A phenylalanine near the end of a helix stood out in the binding site on microsomal glutathione S-transferase 2, with leucine, tyrosine and valine side chains of a 94-residue minibinder gathered around its ring. All structures and effects described here were predicted by computation, and no binding was measured.

Target sequence: MAGNVILLAAISVLSACQQSYFAFQVGRARFKCKVIPPAVTGSLEFERVFRAQQNCVEFYPVFLITLWMAGWYFNQVFATCLGLVYIYSRHKYFWGYSEAAEKRISGFRLSLGTLGLLGVLGALGIANSFLDEYLDIHVAKQLRRYF

Starting binder: PSYTEQLLIGHIQQFIILVEALEEAKESGDKKLEDLLEIFIHEHAPIIFVLKVIIAFQDFLKKLYEYYLAEGGDEDDDVSTEELDKLYADYLAQ

Folding the sequences together gives this model.
Amino acid sequence: MAGNVILLAAISVLSACQQSYFAFQVGRARFKCKVIPPAVTGSLEFERVFRAQQNCVEFYPVFLITLWMAGWYFNQVFATCLGLVYIYSRHKYFWGYSEAAEKRISGFRLSLGTLGLLGVLGALGIANSFLDEYLDIHVAKQLRRYF
Amino acid sequence: PSYTEQLLIGHIQQFIILVEALEEAKESGDKKLEDLLEIFIHEHAPIIFVLKVIIAFQDFLKKLYEYYLAEGGDEDDDVSTEELDKLYADYLAQ
Repeated sequence: MAGNVILLAAISVLSACQQSYFAFQVGRARFKCKVIPPAVTGSLEFERVFRAQQNCVEFYPVFLITLWMAGWYFNQVFATCLGLVYIYSRHKYFWGYSEAAEKRISGFRLSLGTLGLLGVLGALGIANSFLDEYLDIHVAKQLRRYF
Repeated sequence: PSYTEQLLIGHIQQFIILVEALEEAKESGDKKLEDLLEIFIHEHAPIIFVLKVIIAFQDFLKKLYEYYLAEGGDEDDDVSTEELDKLYADYLAQ
């Protein structure tokens, strides 16, 4: 990486800390609900906490790739801000789901919207970078034809 | 292996492939390919770290719960956050 990616790295570390924190909370729920590893059933309260953490882990690769693509190809500051919104949305999702299944919806919607926007910005940034390169090469070839 | 362990293995394999491809791109001088590969490598590292943390926590908590039972803990008792923190500290101090 030749560019300044310190903000993307910082948000990635913060998100890794959050994911680790959720794993710890699953452990606390195991003691409270008497669900001995490796079991993942036996209490509705535990199952909500476990499913919330599992959903966060399953979306985590999508978050990281869209964050880095949007940050590198579109704008690092915008991607970092959306990354913070995503981290907040997952906090809201995890604790909402832990409390009651229906309370997960607002955090989940915000996380999906944030991922969508990161994805769109990343795709637009990549497309613009490709078009700029193609246009520069094409223009250079056309100028050579006239000279 | 568990679902989480399968994910970890897959991401480690992808990481190795990406590092090998980056070294080839550096030898060829393809700067755009180098940048792209570095991005994919950077996004894999925190995923691998988180998966390792999850697996380590699960293993540790299993051992901690077995230690709790061995010290006379009651399977029917609720374990508070304070009791868990104390149990963790006691386990590490032994």

That phenylalanine was the target's F31. From there, the binder's long second helix ran past target F24 and A16, crossed Y60 and L64, and reached W68 and W72. A loop and the third helix of the binder closed around the F31 end. Each design below made one replacement in the parent, meaning the best design up to that point, and was compared with it.

## Design 1: L84K

L84, in the binder's third helix, rested against target R28 and F31. Replacing it with lysine was expected to hurt, and the parent was kept. The variant could not be placed on the target with confidence. Lysine probably removed nonpolar cover from F31 while bringing a positive charge close to that of R28.

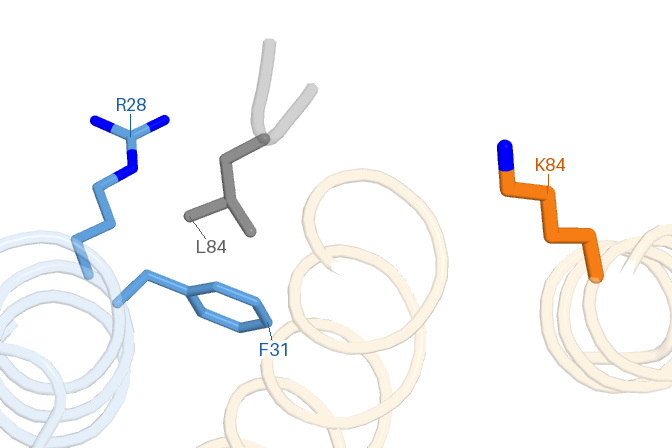
L84K, laid onto the parent's pose, beside target R28 and F31, with the old side chain gray, the new one orange and target residues blue. Dashes in these pictures mark polar contacts in a single prediction; only those that persist from model to model count as bonds in the text.

## Design 2: V50W

Midway along the second helix, binder V50 sat among target A16, Q19 and Y60. Tryptophan here was expected to reduce affinity and was not carried forward. No reliable binding arrangement emerged. A plausible reading is that a space suited to valine could not take an indole ring without pushing the helices apart.

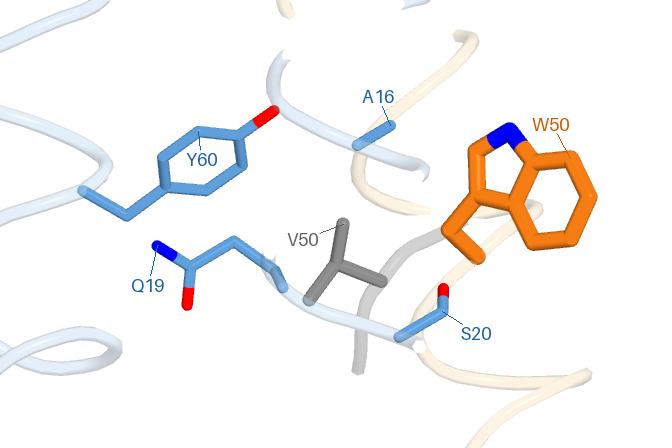
V50W, laid onto the parent's pose, with target A16, Q19, S20 and Y60.

## Design 3: E43I

Binder E43, also in the second helix, lay against target L64 and W68. With isoleucine in its place, the modelled interface improved greatly, and this design became the parent.

I43 kept those neighbours and added target I65. Nearby, binder I39 traded target M69 for W68, and binder F40 lost touch with target I65. The likely explanation is that glutamate had held a charge against a hydrophobic patch, giving up water without receiving a salt bridge in return. Isoleucine could cover the same patch without that cost.

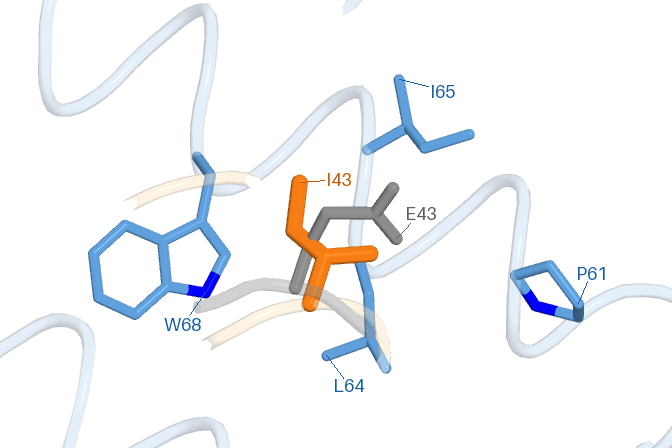
E43I with target P61, L64, I65 and W68.

## Design 4: I47W

One helical turn further on, binder I47 contacted target Y60, P61 and L64. The modelled interface deteriorated when it became tryptophan, so isoleucine stayed. W47 still met Y60 and P61 but reached target V57 instead of L64, while binder P46 lost its contact with target Y60. The larger ring seems to have disturbed a fit that was already close.

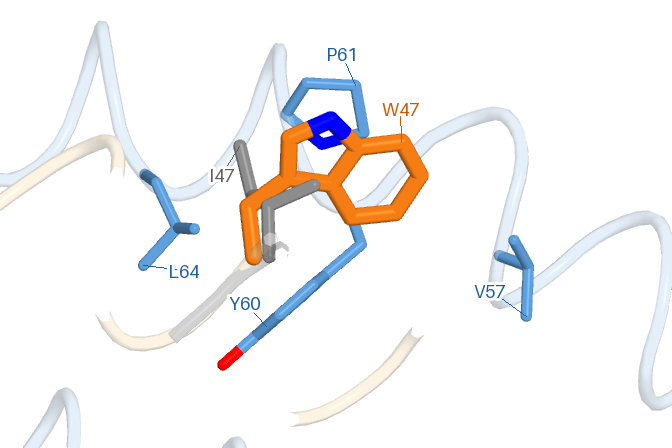
I47W with target V57, Y60, P61 and L64.

## Design 5: P46E

In the parent, binder P46 leaned on target Y60 and L64. A change to glutamate was expected to hurt and was dropped. E46 left both residues and touched target S12 instead. Proline is usually unwelcome within a helix, but here its compact nonpolar ring apparently supplied packing that a flexible, charged side chain could not.

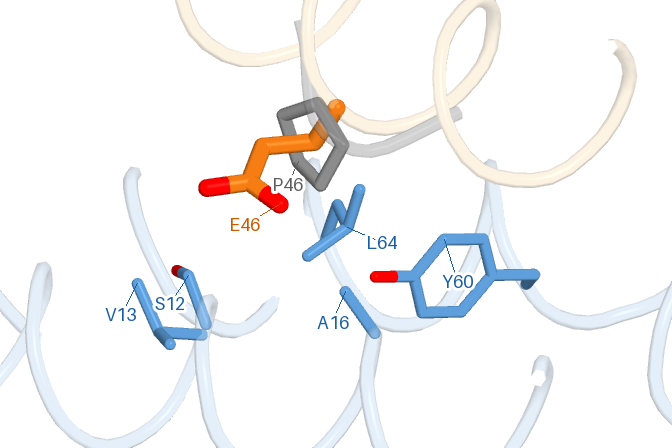
P46E with target S12, V13, A16, Y60 and L64.

## Design 6: K62R

K62, late in the binder's second helix, touched P37 in a target loop. Arginine left predicted affinity about where it was, and the parent stood. R62 only grazed target I36 and P37, while binder E75 gained a backbone hydrogen bond to target K34. Exchanging one long, positive side chain for another at the rim probably altered little that mattered.

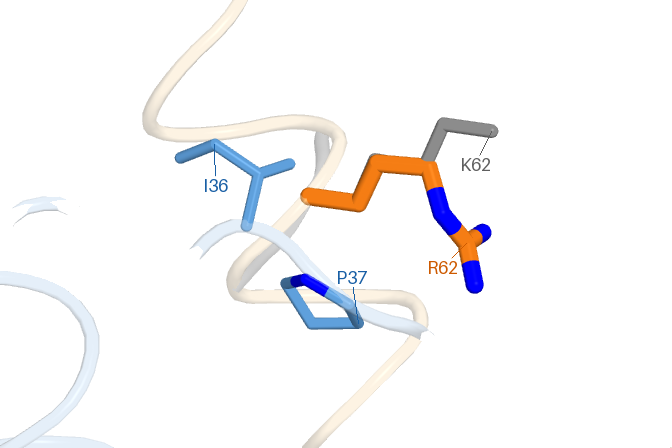
K62R with target I36 and P37.

## Design 7: D78E

D78, in the binder's loop, made only glancing contact with target K32 and K34. Lengthening it to glutamate was expected neither to help nor to hurt, and aspartate was retained. E78 settled against K34 and binder L61 reached target F31, but binder Q58 lost target P37 and binder Y68 lost F31. These gains and losses may have cancelled.

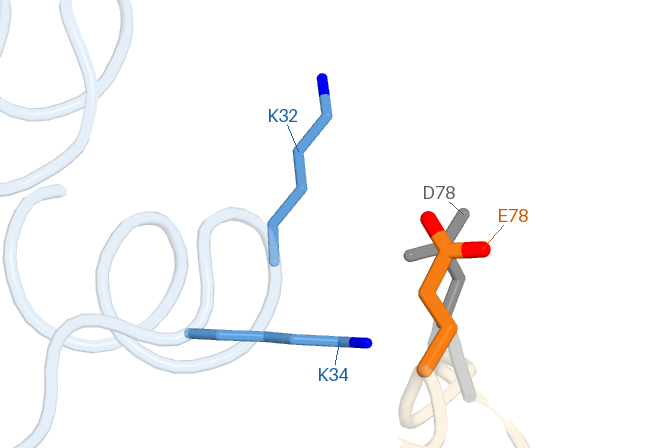
D78E with target K32 and K34.

## Design 8: D78T

The same binder aspartate, at the fringe of target K32 and K34, was next replaced by threonine. The modelled interface was about as good as before, leaving the parent in place. T78 stayed just as loosely associated with the lysines, which suggests that the negative charge had contributed little.

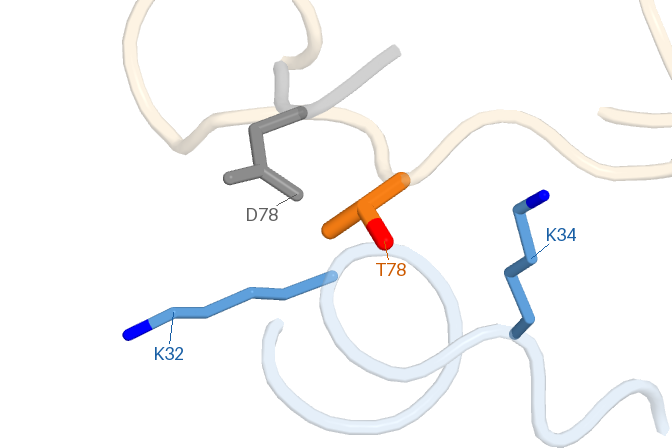
D78T with target K32 and K34.

## Design 9: K62Y

Tyrosine took the place of binder K62, the neighbour of target P37. No real change in affinity was expected, and lysine remained. Y62 merely brushed target I36 and P37, and binder Q58 lost its contact with P37. Like arginine, the aromatic ring seemed to find little to grip on this loop.

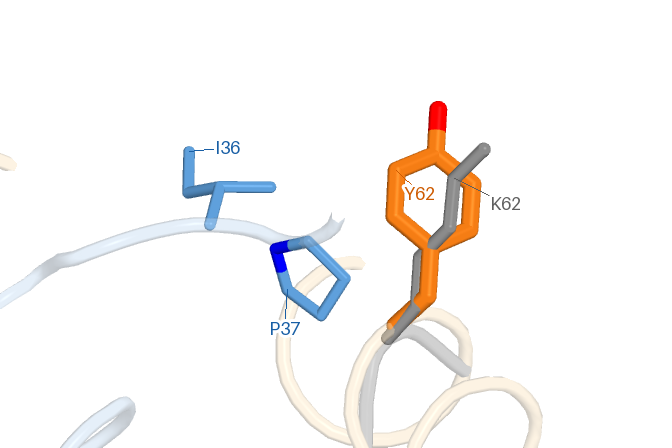
K62Y with target I36 and P37.

## Design 10: L61F

Binder L61, in the second helix, lay over target G27. Phenylalanine at this position was expected to enhance affinity, making E43I+L61F the new parent.

F61 spread across target F24, G27, R28 and F31. Elsewhere, binder I54, Y65 and E75 picked up target V57, P37 and I36, respectively. Binder Q58 lost P37, and binder D77 lost its backbone hydrogen bond to target K34. Because glycine has no side chain, it leaves a hollow on a helix surface, and the flat ring probably filled this one more completely than leucine had.

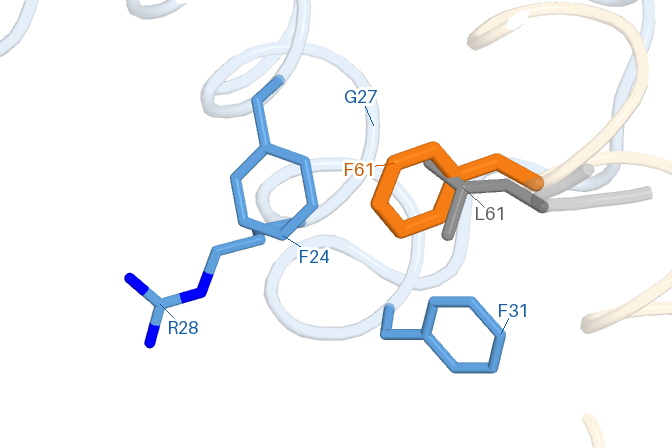
L61F with target F24, G27, R28 and F31.

## Design 11: H42F

Back along the second helix, binder H42 rested on target W68. The modelled interface neither improved nor deteriorated appreciably with phenylalanine, which was not adopted. F42 kept W68 and also reached target M1. A contact with the end of a chain, which is often mobile, may have been worth little.

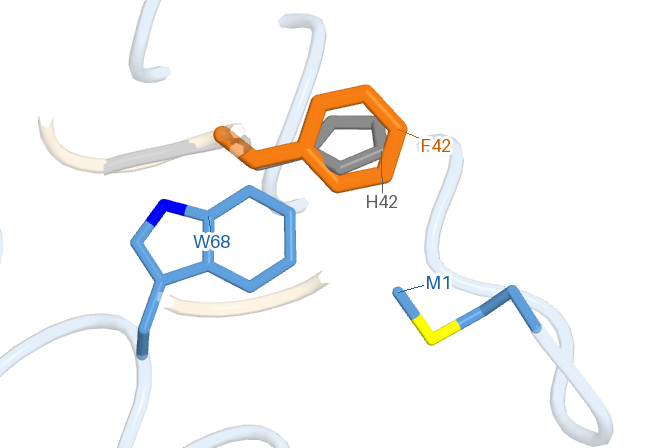
H42F with target M1 and W68.

## Design 12: I39Y

Binder I39, in the second helix, was tucked among target M1, W68 and W72. Tyrosine was expected to reduce affinity, so the parent was unchanged. Y39 held on to the tryptophans but lost M1. Binder E38 also lost both its packing against M1 and its hydrogen bond to that residue's backbone, and binder F40 parted from target M69. The long, rigid ring probably dislodged its neighbours.

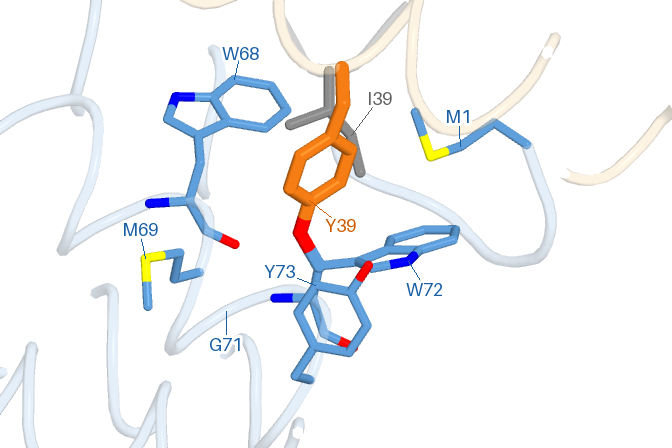
I39Y with target M1, W68, M69, G71, W72 and Y73.

## Design 13: L64Q

The binder's own L64, late in the second helix, belonged to the cluster around target F31. Glutamine there was expected to hurt severely and was discarded. The prediction gave no dependable placement for this binder. Since glutamine is close to leucine in size, the likely problem was a polar amide where the aromatic ring needed a nonpolar partner.

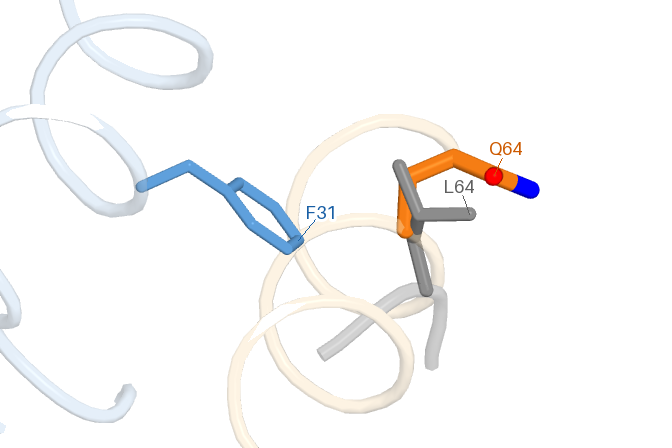
Binder L64Q, laid onto the parent's pose, with target F31.

## Design 14: D35W

Early in the second helix, binder D35 touched target W72 and formed a hydrogen bond to the backbone of target A2. Tryptophan was expected to reduce affinity sharply, and aspartate stayed. The complex was too uncertain for new contacts to be read. Tryptophan cannot accept a hydrogen bond as aspartate does, and its bulk may also have crowded the target's amino terminus.

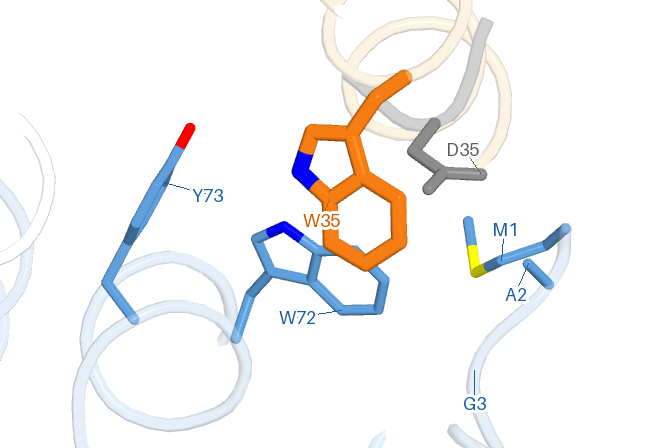
D35W, laid onto the parent's pose, with target M1, A2, G3, W72 and Y73.

## Design 15: H42M

Binder H42, lying against target W68, was this time changed to methionine. Predicted affinity hardly moved, and histidine was kept. M42 preserved the W68 contact, although distant contacts of binder Y65 with target P37 and binder E75 with target I36 disappeared. Histidine, phenylalanine and methionine apparently covered this part of the tryptophan about equally well.

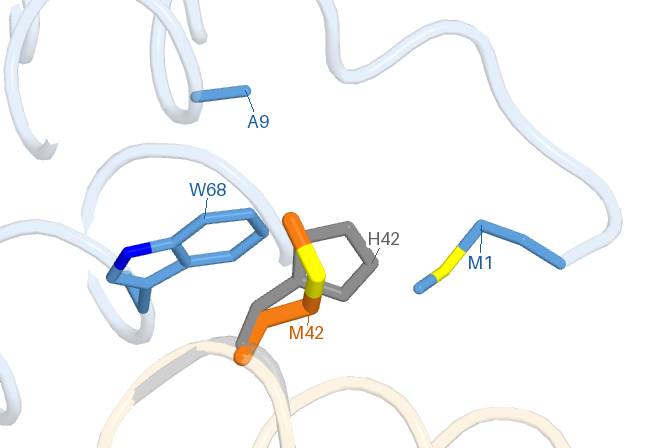
H42M with target M1, A9 and W68.

## Design 16: I39L

Leucine replaced binder I39 in its niche between target M1, W68 and W72. The replacement was expected to make little difference and was not carried forward. L39 retained those partners and added target M69. Taken with the tyrosine result, this suggests that moderate size and aliphatic character mattered more than where the side chain branched.

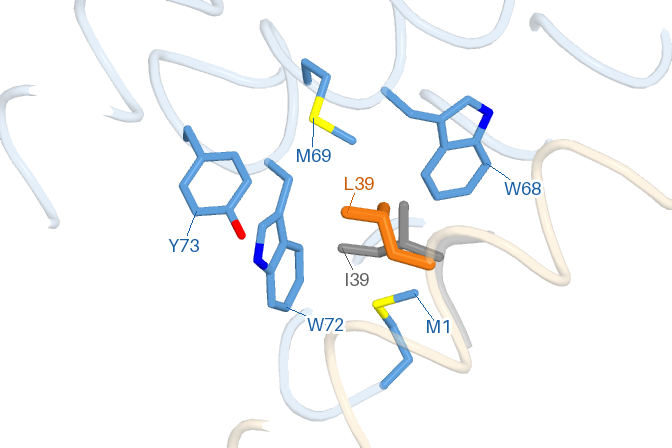
I39L with target M1, W68, M69, W72 and Y73.

## Design 17: D78Y

In the current parent, binder D78 formed a salt bridge with target K34. With tyrosine, the modelled interface held roughly steady, and the parent remained. Y78 gave up the bridge and only skimmed target K32 and K34. Exposed ion pairs compete with water, which may be why this one was dispensable.

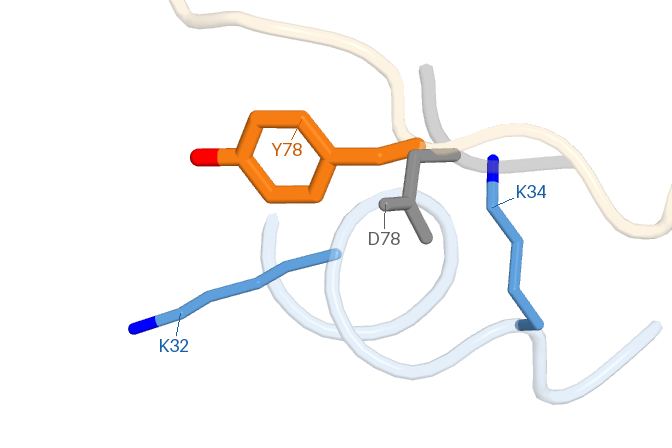
D78Y with target K32 and K34.

## Design 18: Y88I

Y88, in the binder's third helix, scarcely reached target F24 and R28. Isoleucine was expected to help, and the replacement was kept.

I88 itself made only faint contact with F24. Around it, binder T81 gained a hydrogen bond to target K32, and binder D85 recovered the salt bridge with target R28 seen in the starting design. Binder Y65 lost target P37. The smaller side chain may have let the third helix settle more favorably, but its own contacts did not explain the gain.

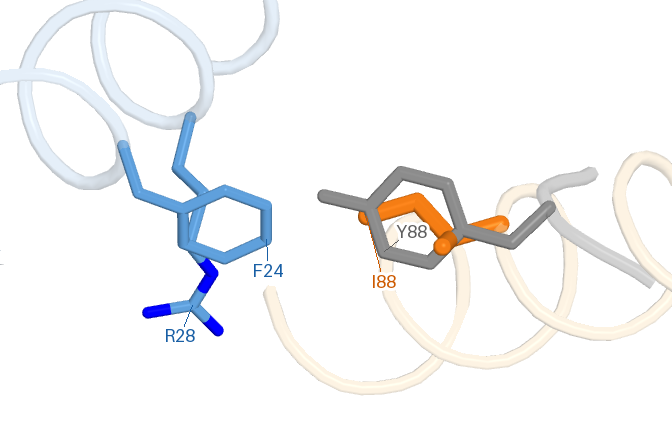
Y88I with target F24 and R28.

## The resulting binder

The best design overall carried E43I+L61F+Y88I. Its interface was predicted with confidence, and together the replacements were expected to enhance affinity greatly over the start.

Final binder: PSYTEQLLIGHIQQFIILVEALEEAKESGDKKLEDLLEIFIHIHAPIIFVLKVIIAFQDFFKKLYEYYLAEGGDEDDDVSTEELDKLIADYLAQ

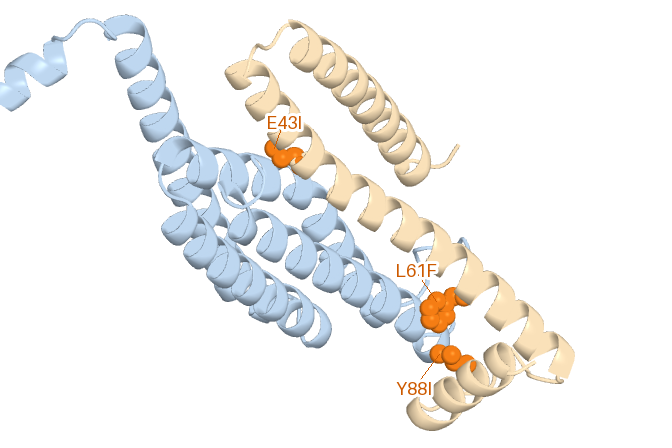
The whole final complex, with the target pale blue, the binder pale orange and the side chains changed by E43I+L61F+Y88I as orange spheres.

## What the target wanted

The predictions favored a continuous hydrophobic face on the binder's second helix, with each side chain sized to its space. At the patch formed by target L64, I65 and W68, binder position 43 did far better with isoleucine than with glutamate. Around it, the models preferred isoleucine or leucine at binder position 39, proline at 46, isoleucine at 47 and valine at 50. A larger aromatic side chain paid off at binder position 61, opposite target G27.

Around target F31, the predictions favored keeping the leucines at binder positions 64 and 84, with isoleucine rather than tyrosine nearby at 88. At the other end, they favored keeping the small, polar D35 of the binder. Binder positions 42, 62 and 78 tolerated every replacement tried without a clear gain, even when new contacts appeared.

The changes to avoid, according to the predictions, were charged or polar side chains at the binder's packing positions 43, 46, 64 and 84, and bulky aromatic rings at 35, 39, 47 and 50, where smaller residues already appeared to fit.